# Mutations in a minibinder against a bacterial ester cyclase

The target is a bacterial ester cyclase. Its binding site spans helices, strands and loops, and combines aliphatic and aromatic side chains with several polar and charged ones.

Target sequence: MKLEQNKAIVRGYLNEVVNKGNLAAFDSYFSEDVVFNNSKEFKQTLVRMQAINSAFPDHRLTIEDQVAEGDKVVTRVTFQGTHQGEFNGIAPTGKQLKYSGIAMDRIANGKVVEMWHVASPLGLLQQLSAALSSAPKK

Starting binder sequence: SLEEELERLREELSRLIEDLFEKVAEVEAKGEVTFDDEWQEITMVVRIFAVEVEIRRAEERIAAQ

Co-folded model of the target and the binder:
Amino acid sequence: MKLEQNKAIVRGYLNEVVNKGNLAAFDSYFSEDVVFNNSKEFKQTLVRMQAINSAFPDHRLTIEDQVAEGDKVVTRVTFQGTHQGEFNGIAPTGKQLKYSGIAMDRIANGKVVEMWHVASPLGLLQQLSAALSSAPKK
Amino acid sequence: SLEEELERLREELSRLIEDLFEKVAEVEAKGEVTFDDEWQEITMVVRIFAVEVEIRRAEERIAAQ
């Protein structure tokens, strides 16, 4: 029951805050003093979410697998989106961005209090390698 | 000329791709991937996309001459 509740909290924020872009729901899922272990720039995370919503309006983060133990939830995810808006000063290209990642969330008092995250660029590099074989002359 | 522009774009594309592979190798060597690293990698990929689009447009213009 506790482990399933913890998984549901993580699935909830991925759906509401990330997939739906409902940034107002952030405080319902994350503690006020949440710690991002692989980044101390918590406010940049919200700005980055806004940038993704604007540049990739069709984006979707798919939950591929999820396990929980103790107060931790580990979630394997795939991000997909089409570059249809301006991103970091770059005009829309119509190209699809796809990558996978793993997040570990620590839950306390029904909220995420700590997060560790890593994404894999391998799929991106494979996409670029295929595009190079078919596109550039020389 | 359009041909000179295409050459410059192809050289830029090659540099951007080399830079991305170097960034990925650097991140792997340090043994930790941060949100900042991932954000930089995504930005580099989107920049490569933009140059690919410009190359395609230049090729179309040359073909239309």
């Amino acid at each position: 029951m506790k482990l399933e509740q913890n998984k549901a909290i993580v699935r909830g924020y991925l759906n509401e805050v990330v997939n739906k872009g409902n940034l107002a729901a952030f405080d319902s899922y994350f503690s006020e003093d949440v710690v991002f272990n692989n980044s101390k720039e918590f406010k940049q995370t919200l700005v980055r979410m806004q940038a993704i919503n604007s540049a990739f309006p069709d984006h979707r983060l798919t939950i591929e697998d999820q396990v929980a133990e103790g107060d931790k939830v580990v979630t394997r995810v795939t991000f997909q989106g089409t570059h249809q808006g301006e991103f970091n000063g770059i005009a829309p290209t119509g190209k699809q961005l796809k990558y996978s990642g793993i997040a570990m969330d620590r839950i306390a008092n029904g909220k995420v209090v700590e997060m560790w995250h890593v994404a894999s660029p391998l799929g991106l590099l494979q996409q670029l390698s295929a595009a190079l074989s078919s596109a550039p002359k020389k | 000329s359009l041909e000179e522009e295409l050459e410059r774009l192809r050289e830029e594309l090659s540099r951007l791709i080399e830079d991305l592979f170097e960034k990925v190798a650097e991140v792997e060597a340090k043994g930790e991937v941060t949100f900042d690293d991932e954000w930089q990698e995504i930005t580099m990929v989107v920049r490569i996309f933009a140059v690919e689009v410009e190359i395609r447009r230049a090729e179309e213009r040359i073909a239309a001459q």

The 65-residue binder has two helices joined by a loop. All structures and binding effects described here are computed, and would need to be checked by experiment. Each mutant is made from and compared with the template, the best design up to that point.

## V24A and R47F

Binder Val24, in the first helix, rests against target Pro121, while Arg47, in the second, lies on target Ile90. The mutant looks like a large step backward in predicted binding. No reliable bound structure emerges. Alanine may be too short to cover the proline, but its effect cannot be separated from that of Phe47. The starting design remains the template.

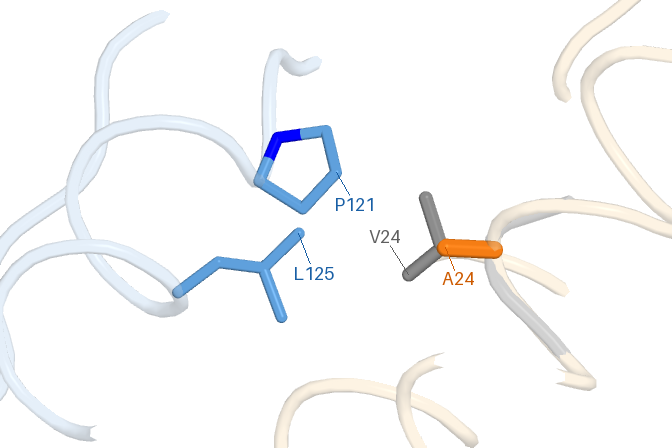
V24A laid onto the template's pose, with the old side chain gray, the new one orange, and target Pro121 and Leu125 blue. These views use one predicted model apiece and draw its polar contacts as dashes; only those that persist from model to model count as bonds in the text.

## I17M and E59A

Ile17, in the binder's first helix, contacts target Leu132, whereas Glu59, in the second, has no lasting partner. With these mutations, binding would probably be severely compromised. The complex is too uncertain for contacts to explain the loss, and neither mutation is kept.

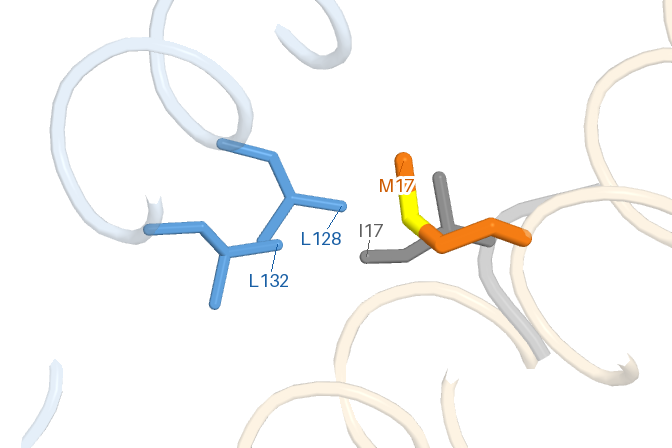
I17M with target Leu128 and Leu132.

## V24M and E41V

Binder Val24 sits on target Pro121, which Glu41 of the binder's second helix only grazes. The pair is predicted to weaken binding greatly. The binder finds no dependable position, and the template stands. Methionine may fit poorly, or the β-branched valine may destabilize its helix.

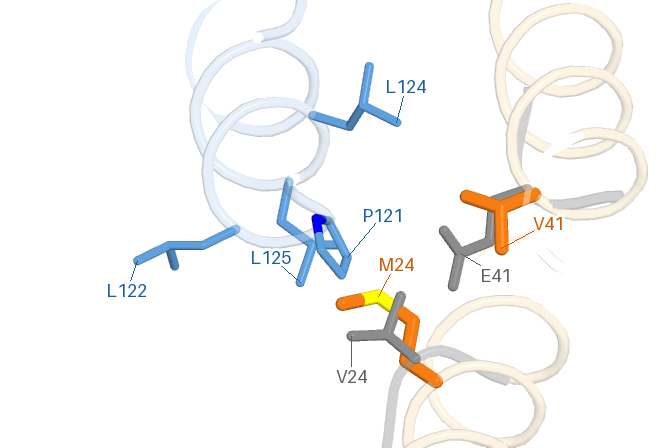
V24M and E41V with target Pro121, Leu122, Leu124 and Leu125.

## E7Q and A50S

Glu7, in the binder's first helix, makes no persistent target contact, and Ala50, in the second, brushes target Ile90 and Thr93. Given these mutations, predicted binding drops sharply. No trustworthy complex is available to explain so large an effect from such mild changes, and both are discarded.

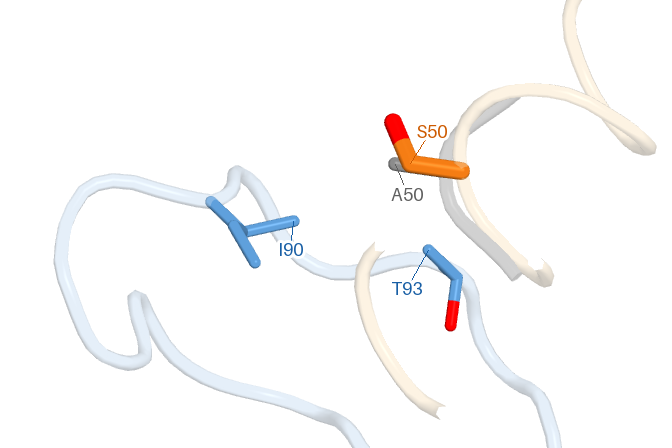
A50S with target Ile90 and Thr93.

## W39F and V46L

On the binder's second helix, Trp39 lies against target Arg48, Ala51, Ile52 and Phe87, and Val46 against target His83, Phe87 and Ile90. Computed affinity decreases steeply relative to the template, which is retained. The bound arrangement is unresolved. Both replacements are hydrophobic, suggesting that size and shape matter at one or both positions.

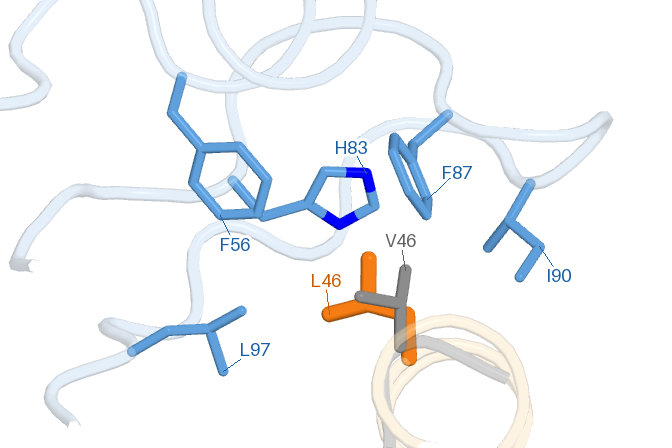
V46L with target Phe56, His83, Phe87, Ile90 and Leu97.

## E38N and E41Y

Glu38, in the binder's second helix, hydrogen-bonds to target His117 and the Ala119 backbone, while binder Glu41 skims target Pro121. Against the template, this mutant likely ties on predicted binding.

Asn38 bonds to the backbone of target His117 and Ala119, and Tyr41 covers target Pro121 and Leu124. The amide may preserve polar pairing with the strand, or the added packing may offset a cost at position 38. The template is unchanged.

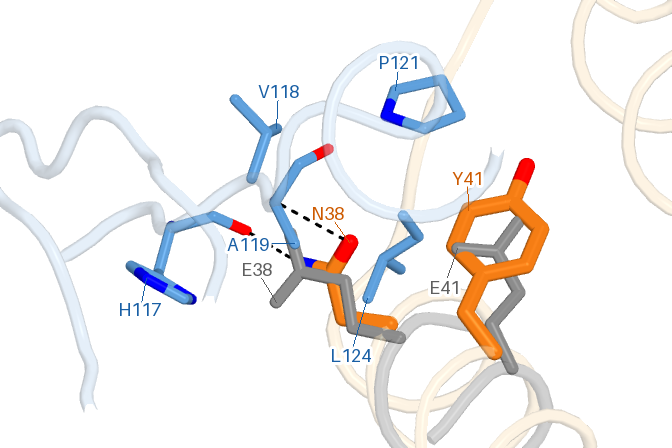
E38N and E41Y with target His117, Val118, Ala119, Pro121 and Leu124.

## I42Q and I48F

In the binder's second helix, Ile42 meets target Phe87 and Tyr99, and Ile48 meets target Leu128. In the prediction, the mutant looks like a major setback. It has no well-defined placement and is set aside. Burying a polar amide against aromatic rings could be costly, although the bulkier Phe48 may also contribute.

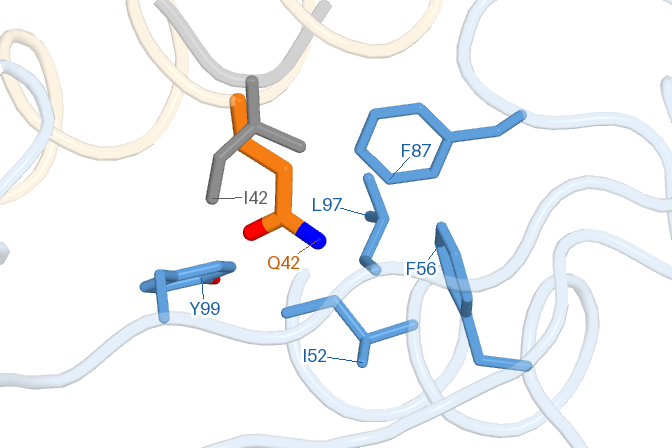
I42Q with target Ile52, Phe56, Phe87, Leu97 and Tyr99.

## E41F and V46T

Binder Glu41 lightly touches target Pro121, and binder Val46 nestles among target His83, Phe87 and Ile90. If both were replaced, binding would be expected to suffer badly. No convincing complex forms, and the template stays. Since an aromatic residue at 41 is tolerated alongside Asn38, suspicion falls on Thr46, whose hydroxyl would enter a largely nonpolar patch.

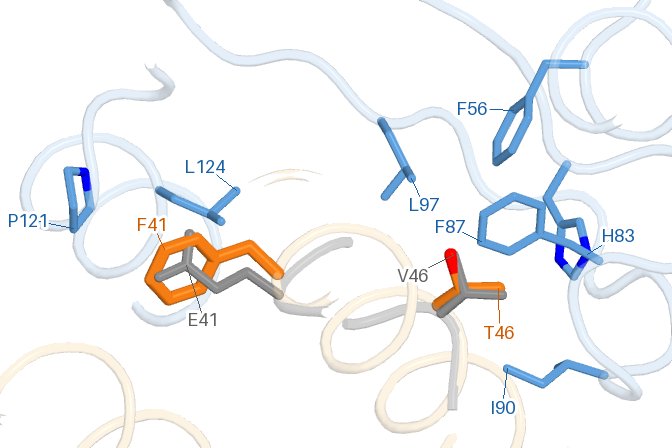
V46T and E41F with target residues including His83, Phe87, Ile90, Pro121 and Leu124.

## V33Y and D36E

Val33, in the binder's loop, contacts target Val118. Asp36, in its second helix, forms a salt bridge with target Arg48 near the like-charged target Glu41. The mutations are predicted to weaken binding and are not adopted.

Tyr33 spreads over target His117, Val118 and Ala119, Glu36 keeps the bridge, and binder Glu38 gains a hydrogen bond to target Tyr99. These apparently favorable contacts do not explain the decline.

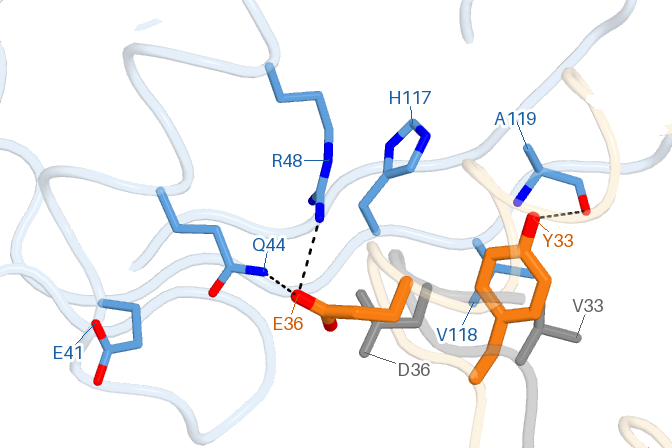
V33Y and D36E with target Glu41, Gln44, Arg48, His117, Val118 and Ala119.

## L20Y and I42N

Leu20, in the binder's first helix, leans on target Leu125, and binder Ile42 on target Phe87 and Tyr99. Modelled binding falls far below that of the template, which is kept. The mutant cannot be placed with confidence. As with Gln42, an amide may be a poor partner for the aromatic rings, though Tyr20 could share responsibility.

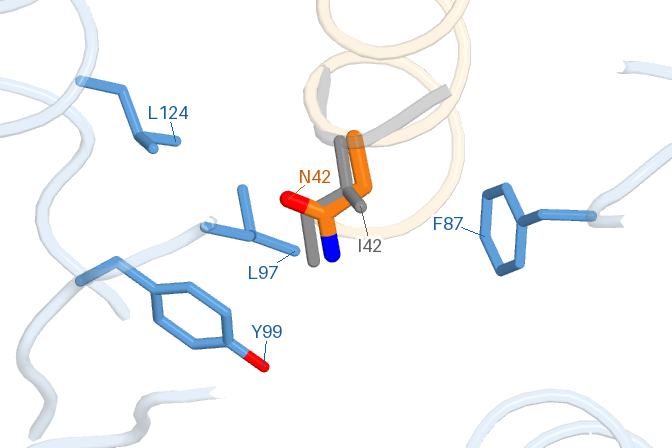
I42N laid onto the template's pose, with target Phe87, Leu97, Tyr99 and Leu124.

## E22R and R56E

Glu22, in the binder's first helix, has no regular target contact, while Arg56, in the second, sits near target Lys95. Predicted affinity increases relative to the template.

Glu56 forms a salt bridge with that lysine, and Arg22 stays out of the interface. Turning repulsion into attraction is the likeliest explanation, although R56E is not tested alone. Both mutations enter the new template.

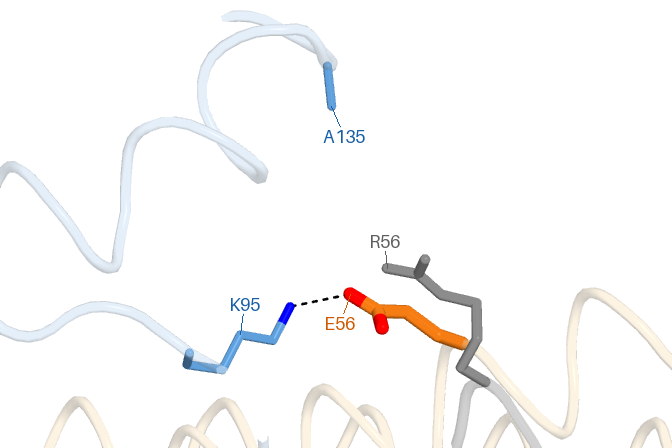
R56E with target Lys95 and Ala135.

## W39Y and V46R

Binder Trp39 now touches target Asn88 as well as Arg48, Ala51, Ile52 and Phe87, and binder Val46 still meets target His83, Phe87 and Ile90. Against the template, the mutant likely loses heavily on predicted binding.

The binder sits differently, and neither new residue holds a target contact. A smaller ring at 39 and a long, charged chain at 46 plausibly disrupt the packing around target Phe87. Neither is carried forward.

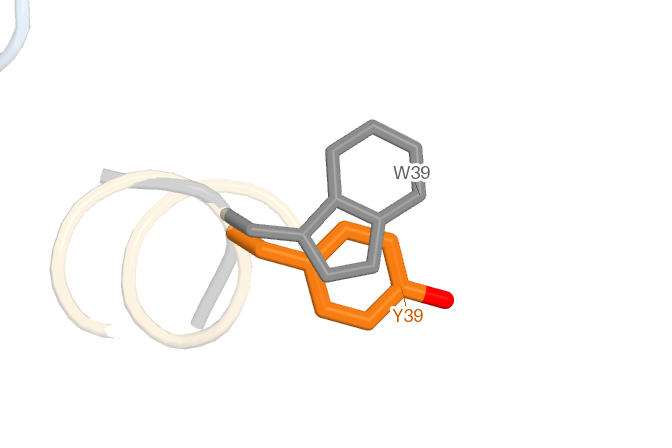
W39Y, with the template laid onto the mutant's pose.

## I17M and A50Q

Binder Ile17 abuts target Leu132, and binder Ala50 just reaches target Ile90 and Thr93. The mutant looks like a step backward in computed binding and is dropped.

Met17 contacts target Leu128 and Leu132, and binder Leu13 also reaches the latter. Gln50 settles on target Ile90, which binder Arg47 releases. That exchange may be unfavorable, but Met17 appears in both this mutant and the E59A one and could itself carry a cost.

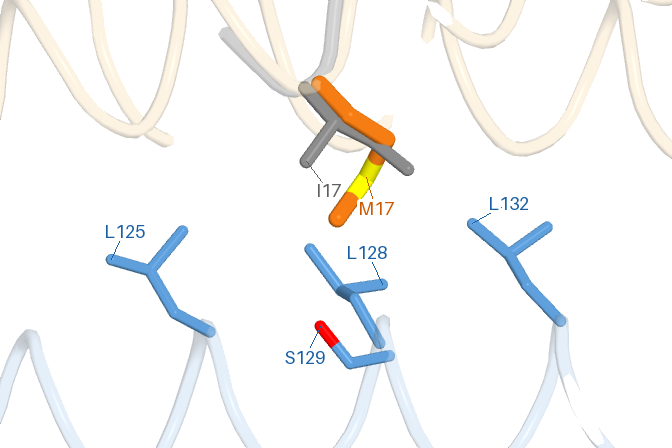
I17M with target Leu125, Leu128, Ser129 and Leu132.

## E38D and I48R

Binder Glu38 hydrogen-bonds to target His117 and the Ala119 backbone, while binder Ile48 adjoins target Leu128. With these mutations, binding is expected to be greatly impaired, so the template holds.

Asp38 keeps only the histidine bond, and Arg48 still touches the leucine. Binder Leu20 moves from target Leu125 to Leu128. The shorter acid may lack reach, and a charge at 48 probably suits the leucine-rich surface poorly.

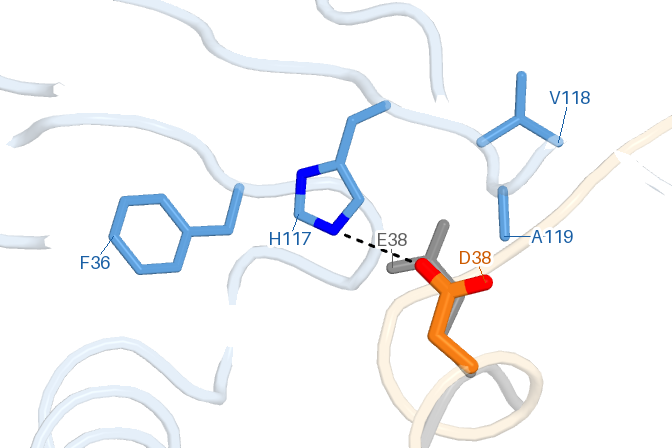
E38D with target Phe36, His117, Val118 and Ala119.

## F21E and E41M

Phe21, in the binder's first helix, rests on target Leu125, and binder Glu41 makes glancing contact with target Pro121. The pair is predicted to strengthen binding.

Glu21 still touches target Leu125, Met41 lies across target Pro121 and Leu124, and binder Val33 also reaches the proline. Binder Glu38 loses its backbone bond to target Ala119, and binder Trp39 its contact with target Asn88. A flexible nonpolar chain at 41 plausibly outweighs these losses, though Glu21 may contribute. This mutant becomes the template.

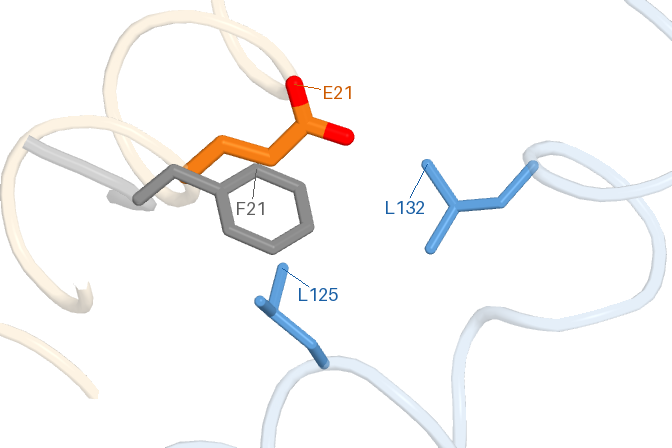
F21E with target Leu125 and Leu132.

## I48P and F49Y

Binder Ile48 contacts target Leu128, and its neighbor Phe49 spans target Thr93, Lys95, Gln96, Leu97 and Leu128. Given these mutations, computed binding drops steeply, and the template is retained.

Pro48 holds no target contact, while Tyr49 hydrogen-bonds to target Lys95 and Ser134. The binder shifts, separating its Ile17, Val24 and Val33 from target Leu132, Pro121 and Val118, respectively. Proline probably distorts the helix, although the tyrosine hydroxyl may also encourage the shift.

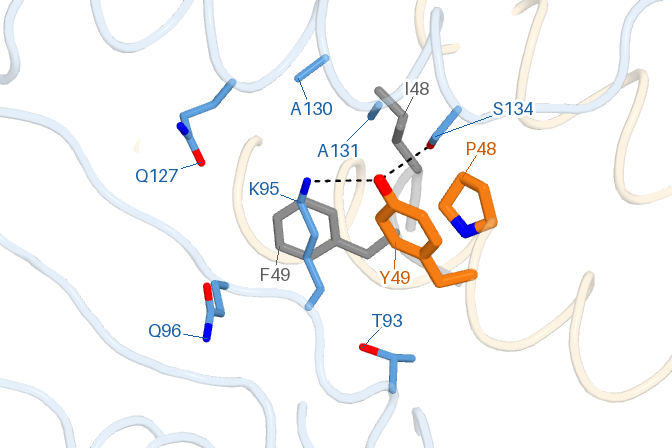
F49Y and I48P with target residues including Thr93, Lys95, Gln96 and Ser134.

## L20F and E38M

Binder Leu20 touches target Leu125, and binder Glu38 now hydrogen-bonds to target Tyr99 and His117. Modelled affinity decreases relative to the template, and neither mutation is kept.

Phe20 reaches target Leu124, Leu125 and Leu128, while Met38 lies against target Tyr99, Ala119 and Leu124 without hydrogen bonds. Binder Val33, Phe35 and Met41 lose target Val118, His117 and Leu124, respectively. The new packing seemingly fails to repay the lost polar bonds and displaced neighbors.

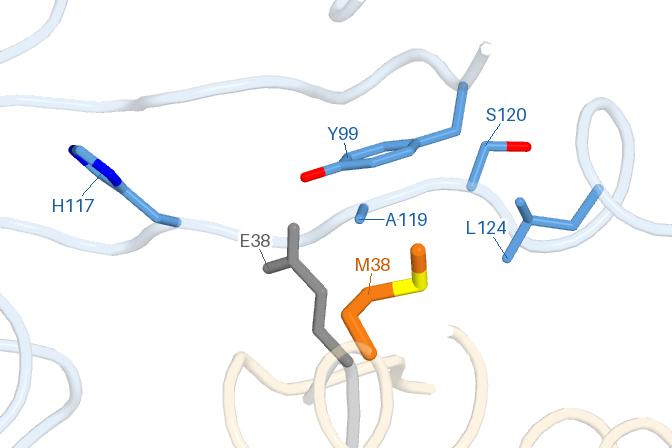
E38M with target Tyr99, His117, Ala119, Ser120 and Leu124.

## V24F and V53A

Binder Val24 contacts target Pro121 and Leu125, and Val53, in the second helix, contacts target Thr93. Against the template, the mutant likely loses on predicted binding and is not adopted.

Phe24 adds target Leu124, while Ala53 leaves the threonine and only grazes target Lys95. The lost packing may outweigh the gain, or the ring may be too bulky for position 24.

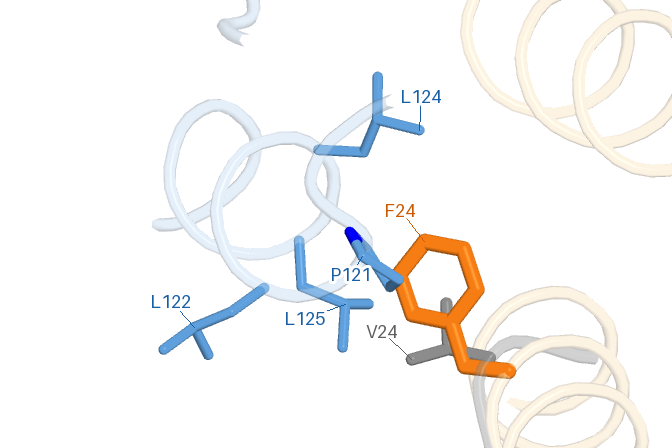
V24F with target Pro121, Leu122, Leu124 and Leu125.

## The resulting design

The best design carries F21E, E22R, E41M and R56E. It is predicted to bind far better than the starting binder, and its interface is modelled with confidence.

Final binder sequence: SLEEELERLREELSRLIEDLERKVAEVEAKGEVTFDDEWQMITMVVRIFAVEVEIERAEERIAAQ

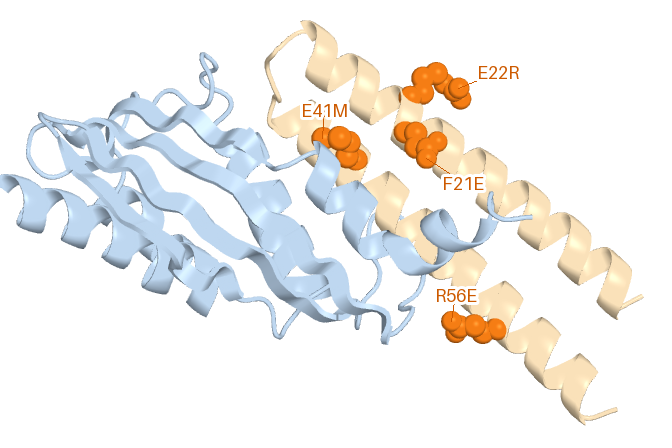
The final complex, with the target pale blue, the binder pale orange, and side chains that differ from the start as orange spheres.

## What the target wants from a binder

The predictions favor a closely fitted hydrophobic face on the binder's second helix. Trp39, Ile42 and Val46 surround target Phe87, and binder Phe49 covers the region around target Lys95. Binder Met41, Val45 and Ile48, supported by Ile17, Leu20 and Val24, provide aliphatic packing along the target helix from Pro121 to Leu132.

They also favor complementary polar groups: acids at binder positions 36 and 56 opposite target Arg48 and Lys95, and a hydrogen-bonding side chain at 38 near target His117. Glutamate serves there, and asparagine is tolerated alongside Tyr41.

The predictions disfavor mutants with polar residues at binder positions 42 or 46, smaller rings at 39, proline or arginine at 48, or a resized Val24. Because mutations come in pairs, these assignments remain inferences. Additional contacts alone do not reliably improve predicted binding, and the favored designs match charges and extend nonpolar coverage while leaving the central hydrophobic residues in place.